Researcher: The target is a tetratricopeptide repeat protein from Clostridiaceae: MRFEQDYIKRVIDSIGKMCVAIVTSKNAIESNIEDNNYDMKISEDDLLEIMVKKYVDQGNINEAENIIFEAIKIHKTKKSYEIALDFYKHINDYSDEKLKELNFSREEIVDGLNEIKNTFR

The starting minibinder has 70 residues: PRENLPPRESAIRFYRVYLEFLADLIREYQEILRTVPPGDRAIRARTSSLLASARELRARTEGELRAVQS

A model of the two together, with the target as the first chain:
Amino acid sequence: MRFEQDYIKRVIDSIGKMCVAIVTSKNAIESNIEDNNYDMKISEDDLLEIMVKKYVDQGNINEAENIIFEAIKIHKTKKSYEIALDFYKHINDYSDEKLKELNFSREEIVDGLNEIKNTFR
Amino acid sequence: PRENLPPRESAIRFYRVYLEFLADLIREYQEILRTVPPGDRAIRARTSSLLASARELRARTEGELRAVQS
Repeated sequence: MRFEQDYIKRVIDSIGKMCVAIVTSKNAIESNIEDNNYDMKISEDDLLEIMVKKYVDQGNINEAENIIFEAIKIHKTKKSYEIALDFYKHINDYSDEKLKELNFSREEIVDGLNEIKNTFR
Repeated sequence: PRENLPPRESAIRFYRVYLEFLADLIREYQEILRTVPPGDRAIRARTSSLLASARELRARTEGELRAVQS
């Protein structure tokens, strides 16, 4: 059943990317008959989160950082702040060698976090 | 290291990158709908809703890009 497995995997992957944002919202708002409504929406911040995760998965962490700060210039939202912090938290778990391979550094992580803090005071 | 673009150029780059991702996402949802078994009504409905929402976001993003460029 290769077609069925491929379709299910793609749906799970796509829903999984969106479900992180949806599940977080549902944990904050647990009152939902809407789970059975199938009415699913994509916001600008949901798209940003998908893009950042895809860039990081590809090893393009400088591009992930670029799009985060460009998004914040346009939409300074609570979600964009969380996306930025999660990004730096994630790559901070990388070794110094891995960061260097990706053209990044601990200093840039610290500088980026300080700029996020200053931007969102 | 980050790029430091002027505000107008930064906004244009942001919207163009968003549109590229939206195009890929829309294509992926369309492929899922093409391959979903007829009996999987819930998955088909969820994917159709996401596709419609992605198209709406694309249209809005295209409008924002035009506004910045004008």

Where do they meet?

Modeller: The binder's first helix lies on a largely hydrophobic patch including target L47, M51, I67 and I74. Its second helix follows the target loop from Y38 to I42, and its N-terminal loop sits near target glutamates. All structures and binding changes here are predictions, not measurements.

Researcher: Is V to T at binder position 36 an upgrade or a downgrade?

Modeller: A sideways move in predicted binding, so the parent sequence, our best so far, stays. Neither side chain at this loop position makes steady contact with the target, which may explain why a hydroxyl matters little.

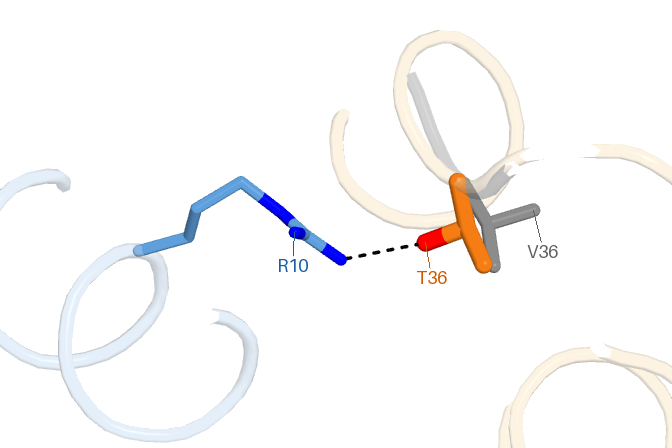
V to T at position 36 near target R10, with the old side chain gray, the new orange and target residues blue. The close-ups each come from a single predicted structure, whose polar contacts are dashed; the text counts only contacts that most of the models share.

Researcher: Does binding get worse or better with F to W at position 21 plus S to D at 53?

Modeller: Far worse, the prediction says. In the parent, F21 rests against target M51, K54 and Y55, and S53 hydrogen-bonds to the backbone of target I42. The mutant cannot be placed reliably; added bulk or added charge could be responsible.

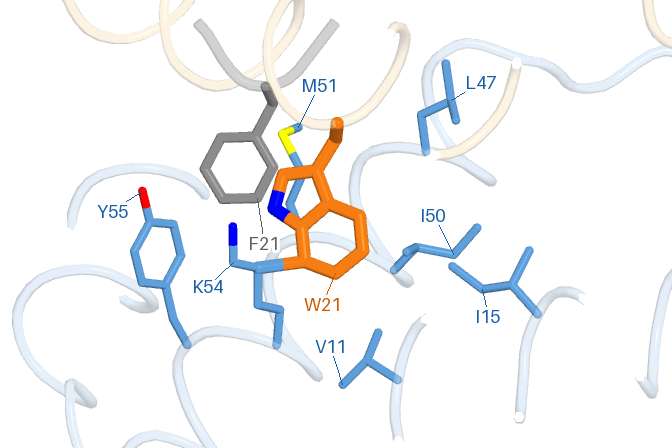
F to W at position 21, with target M51, K54 and Y55.

Researcher: Good or bad for binding: R to Y at position 2 with S to W at 49?

Modeller: Predicted to be very bad. Parent R2 forms a salt bridge with target E115, while S49 hydrogen-bonds to the target backbone at Y38 and M40. Tyrosine lacks the charge and tryptophan the small hydroxyl, but the mutant's pose is uncertain and neither replacement can be singled out.

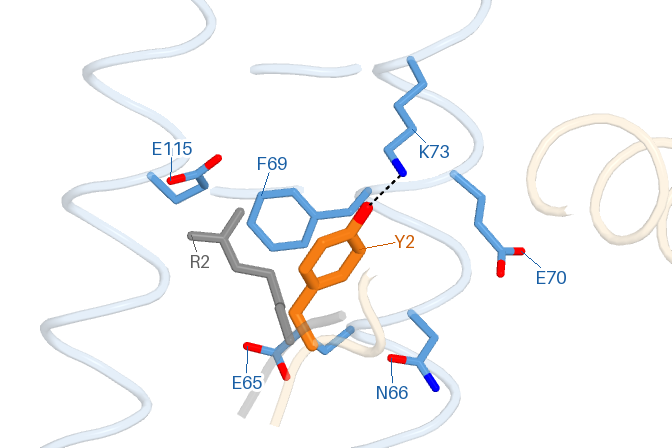
R to Y at position 2, with target E65, F69 and E115.

Researcher: Is binding lost with A to F at position 11?

Modeller: Yes, predicted binding declines sharply. A11, in the first helix, only grazes target I74. No dependable pose emerges for the mutant; perhaps there is no room for a ring.

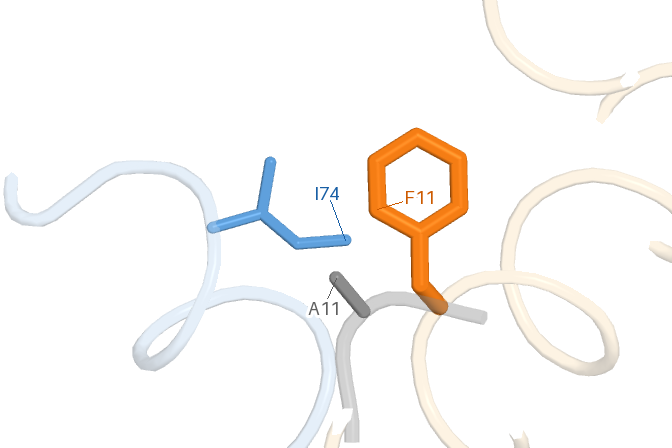
A to F at position 11, with target I74.

Researcher: Your verdict on P to V at position 37: help, hindrance or neither?

Modeller: Neither, as modelled. The binder loop gives up its contact with target Y7, which therefore seems dispensable. The starting design remains the parent sequence.

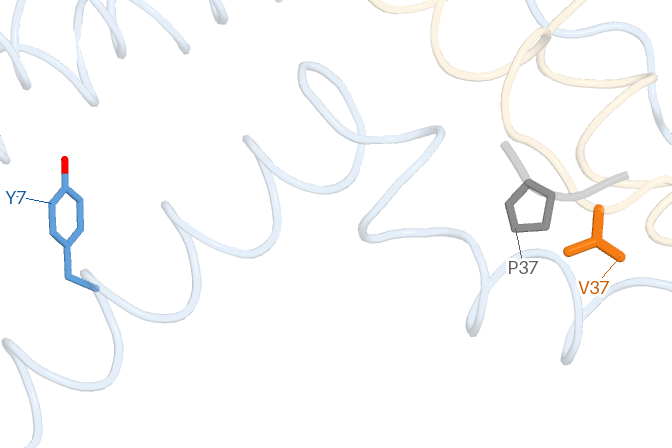
P to V at position 37, with target Y7.

Researcher: Would R to F at position 13 plus F to N at 14 make the binder better?

Modeller: Probably not; it is predicted to be far worse. Parent R13 pairs with target E63 and E70, and F14 nestles among target I67, E70, A71 and I74. Removing both a charge and a hydrophobic ring plausibly undoes this region, though the mutant has no trustworthy pose.

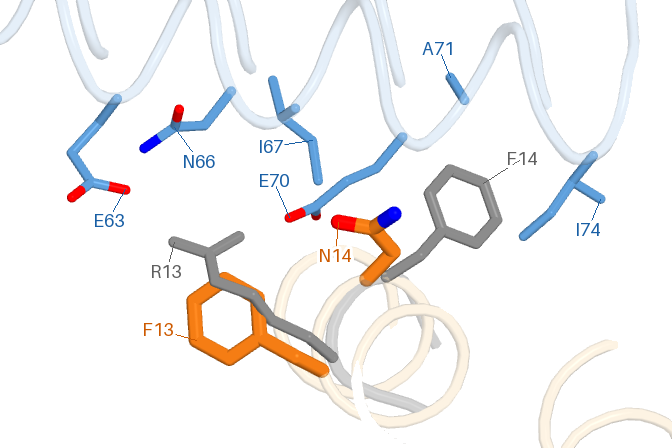
R to F at position 13 and F to N at 14, overlaid on the parent's pose with target E63, I67, E70 and I74.

Researcher: Is V to M at position 17 an upgrade or a downgrade?

Modeller: Neither, by prediction, so valine stays. Methionine keeps the contacts with target M51 and I67 and reaches Y55 and E63, but binder R13 loses its salt bridge to target E70. Gains and losses may cancel.

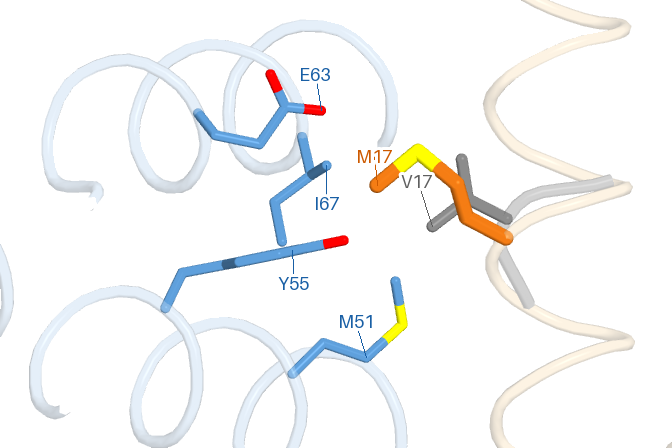
V to M at position 17, with target M51, Y55, E63 and I67.

Researcher: Worse or better with E to N at position 3?

Modeller: Far better in predicted binding. E3 puts a negative charge close to target E63 and E70. Neutral asparagine keeps the backbone hydrogen bond to target N66 and adds a hydrogen bond to E70, apparently exchanging repulsion for attraction. This mutant becomes the parent sequence.

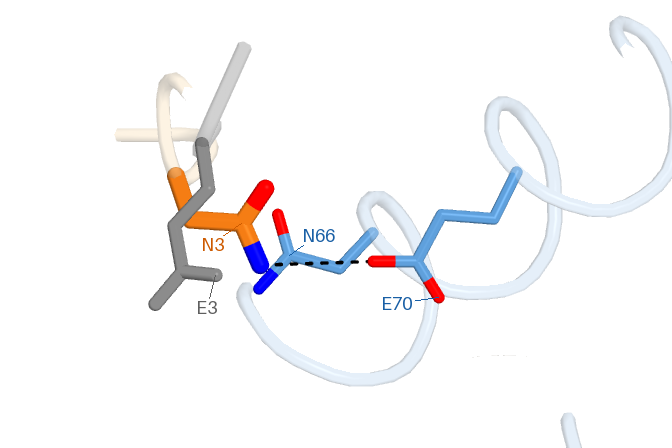
E to N at position 3, with target N66 and E70.

Researcher: Good or bad: R to A at position 46?

Modeller: Good, as computed, and it carries forward. R46, in the second helix, touches target I29, N32, Y38 and M40 and hydrogen-bonds to the target backbone. Alanine merely brushes Y38 and M40, while binder S49 gains contact with target D39, and binder I32 with target I15. Lost contacts don't explain an improvement; possibly the target loop settles more easily beside a small residue.

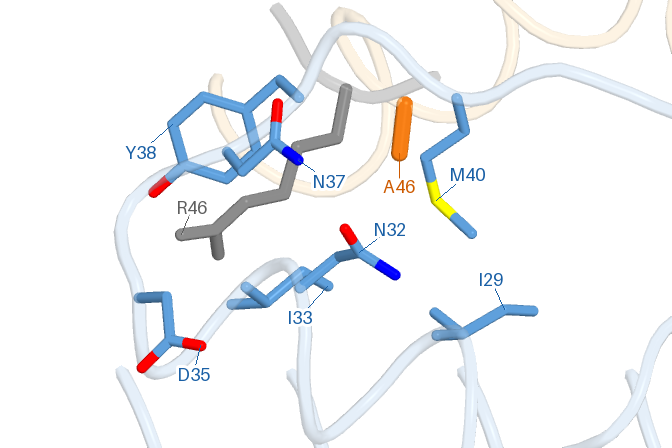
R to A at position 46, with target N32, Y38 and M40.

Researcher: Is binding lost with L to F at position 22 plus E to D at 28?

Modeller: Yes, modelled binding falls steeply. F22 touches target L47 as leucine does, and D28 meets target C19, whereas E28 has no steady partner. Elsewhere, binder D24 gains a salt bridge to target K54, but binder N3 loses its bond to target E70. These shifts don't clearly explain so large a drop.

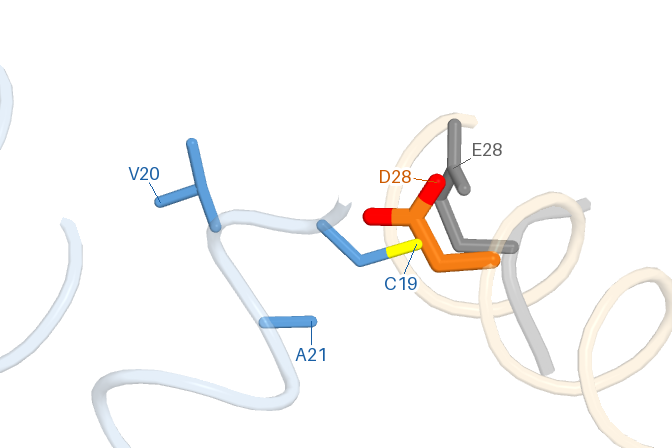
E to D at position 28, with target C19, V20 and A21.

Researcher: Help, hindrance or neither: L to W at position 25?

Modeller: A major predicted hindrance. Leucine, in the first helix, lightly touches target I42 and L47; tryptophan presses against I42 and I50. The extra contact doesn't account for the result, though accommodating the large ring could be costly.

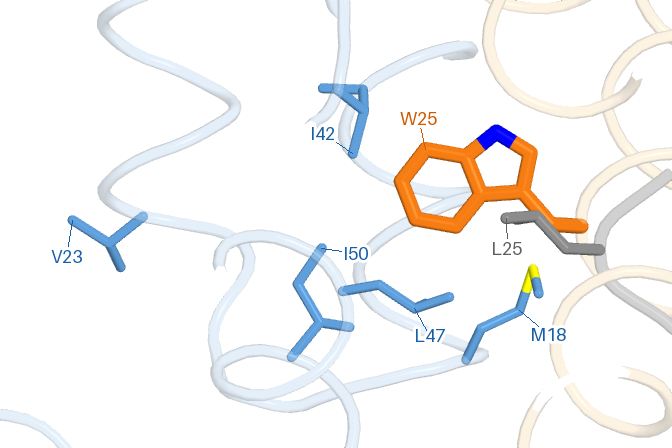
L to W at position 25, with target I42, L47 and I50.

Researcher: Would L to S at position 50 improve the binder?

Modeller: Probably not; predicted binding is much weaker. L50 leans on target M40, while serine only skims target I29, M40 and I42. A small polar group presumably leaves this hydrophobic patch poorly covered.

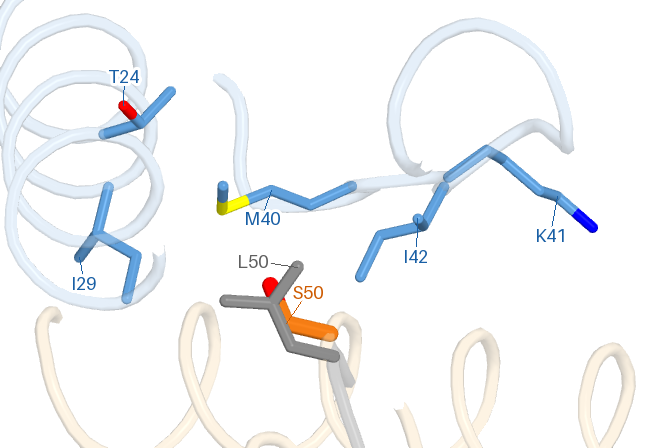
L to S at position 50, with target I29, M40 and I42.

Researcher: Upgrade or downgrade: Y to S at position 18 with V to T at 36?

Modeller: A predicted upgrade, and both join the parent sequence. Y18 contacts target E44, L47, L48, M51 and I67, with hydrogen bonds to the backbone; serine scarcely reaches L47 and M51. However, binder F14 now meets target M51, and binder V17 meets target Y55, so the helix may seat better. T36 just grazes target K26 and makes little difference alone in the starting design, which points to serine as the likelier cause.

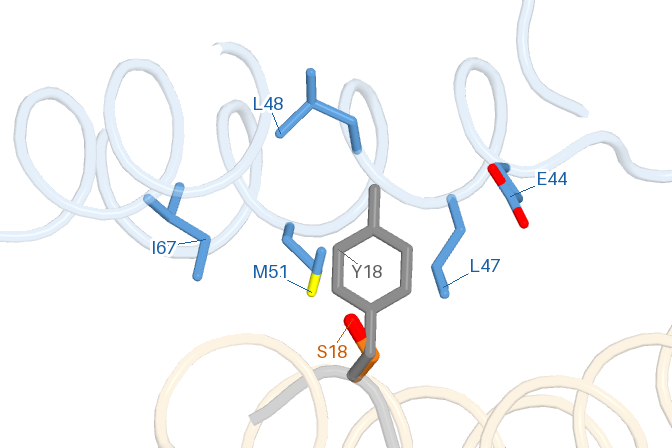
Y to S at position 18, with target E44, L47 and M51.

Researcher: Does binding get worse or better with P to R at position 1?

Modeller: Most likely neither, by prediction. Proline's contact with target N103 gives way to backbone hydrogen bonds with target N62 and E108, perhaps offset by binder N3 losing its bond to target E70. Proline stays.

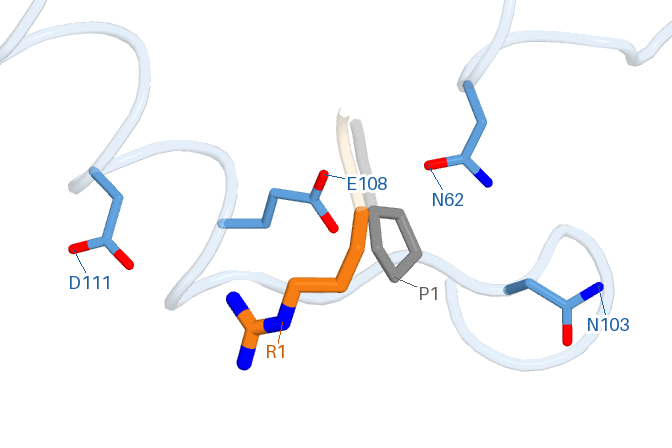
P to R at position 1, with target N62, N103 and E108.

Researcher: Good or bad: A to G at position 11 with L to F at 22?

Modeller: Bad for predicted binding. Glycine loses most of alanine's contact with target I74 and may loosen the helix. F22 still meets target L47, but binder V17 loses target Y55. Both mutants containing F22 fare worse, which casts suspicion on it without isolating it.

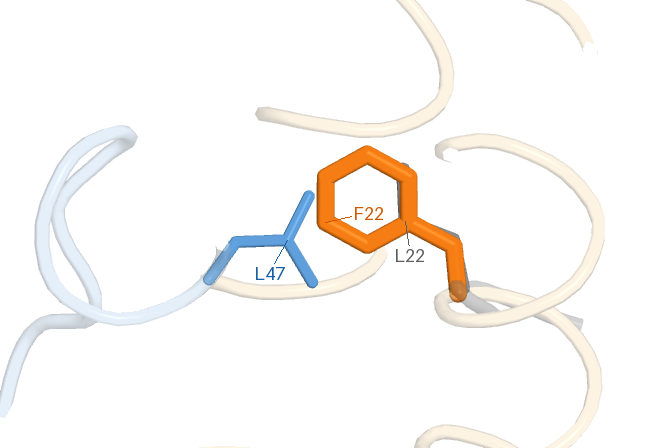
L to F at position 22, with target L47.

Researcher: Is binding lost with R to M at position 2?

Modeller: No, it is predicted to be preserved, and the parent sequence stands. Methionine lies against target E65 and F69 as arginine does, without the salt bridge to target E115. Packing may matter more than charge here.

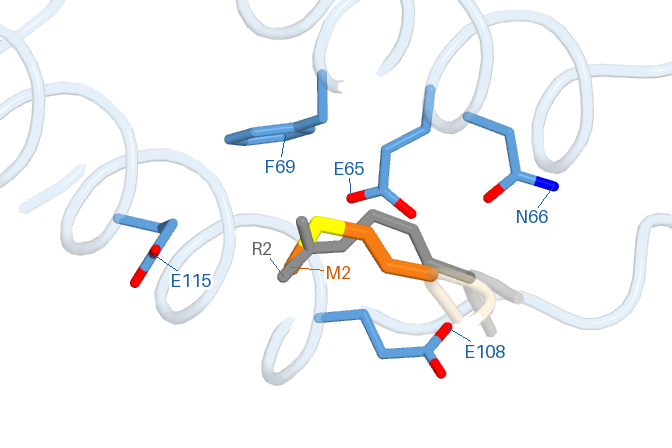
R to M at position 2, with target E65, F69 and E115.

Researcher: Would L to R at position 57 make the binder better?

Modeller: Probably not; computed binding looks unchanged, so leucine stays. It contacts target E44 and L47, whereas arginine lies along target S43 and E44 and hydrogen-bonds to the I42 backbone, seemingly an even trade.

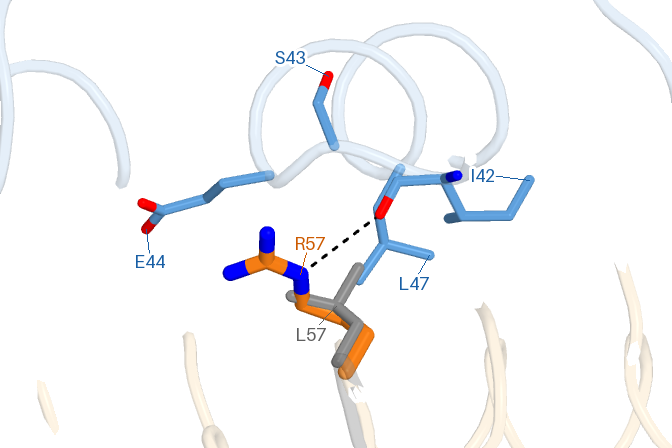
L to R at position 57, with target I42, S43, E44 and L47.

Researcher: Which design is best overall?

Modeller: The one carrying N3, S18, T36 and A46, predicted to bind far better than the start, with a confidently modelled interface: PRNNLPPRESAIRFYRVSLEFLADLIREYQEILRTTPPGDRAIRAATSSLLASARELRARTEGELRAVQS

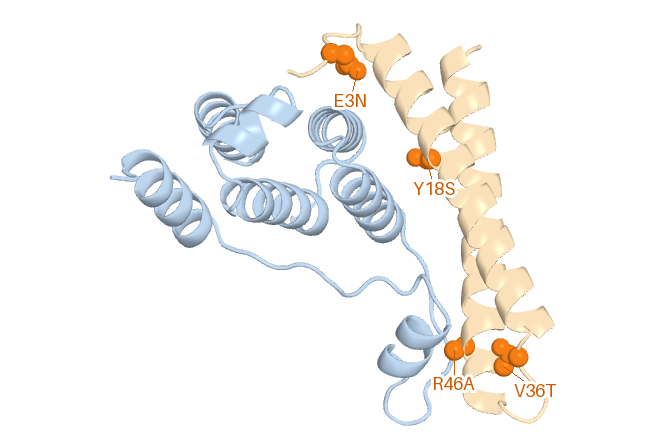
The final complex, target pale blue and binder pale orange, with side chains that differ from the start as orange spheres.

Researcher: What does this target want from a binder?

Modeller: The predictions favor hydrophobic F14, V17, F21 and L22 against the target's helices. Near target E63 and E70, they favor positive R13 and a neutral hydrogen-bonding residue at binder position 3, avoiding negative charge there. Along the target loop, they favor small A46, hydrophobic L50, and serines at 49 and 53 that bond to its backbone. Support for binder positions 13, 14, 21, 22, 49 and 53 rests only on contacts and paired replacements.

Binder positions 1, 2, 17, 36, 37 and 57 tolerate some change. Avoid bulky rings at 11 and 25, and probably at 18: on this surface, a side chain with more contacts does not necessarily give better predicted binding.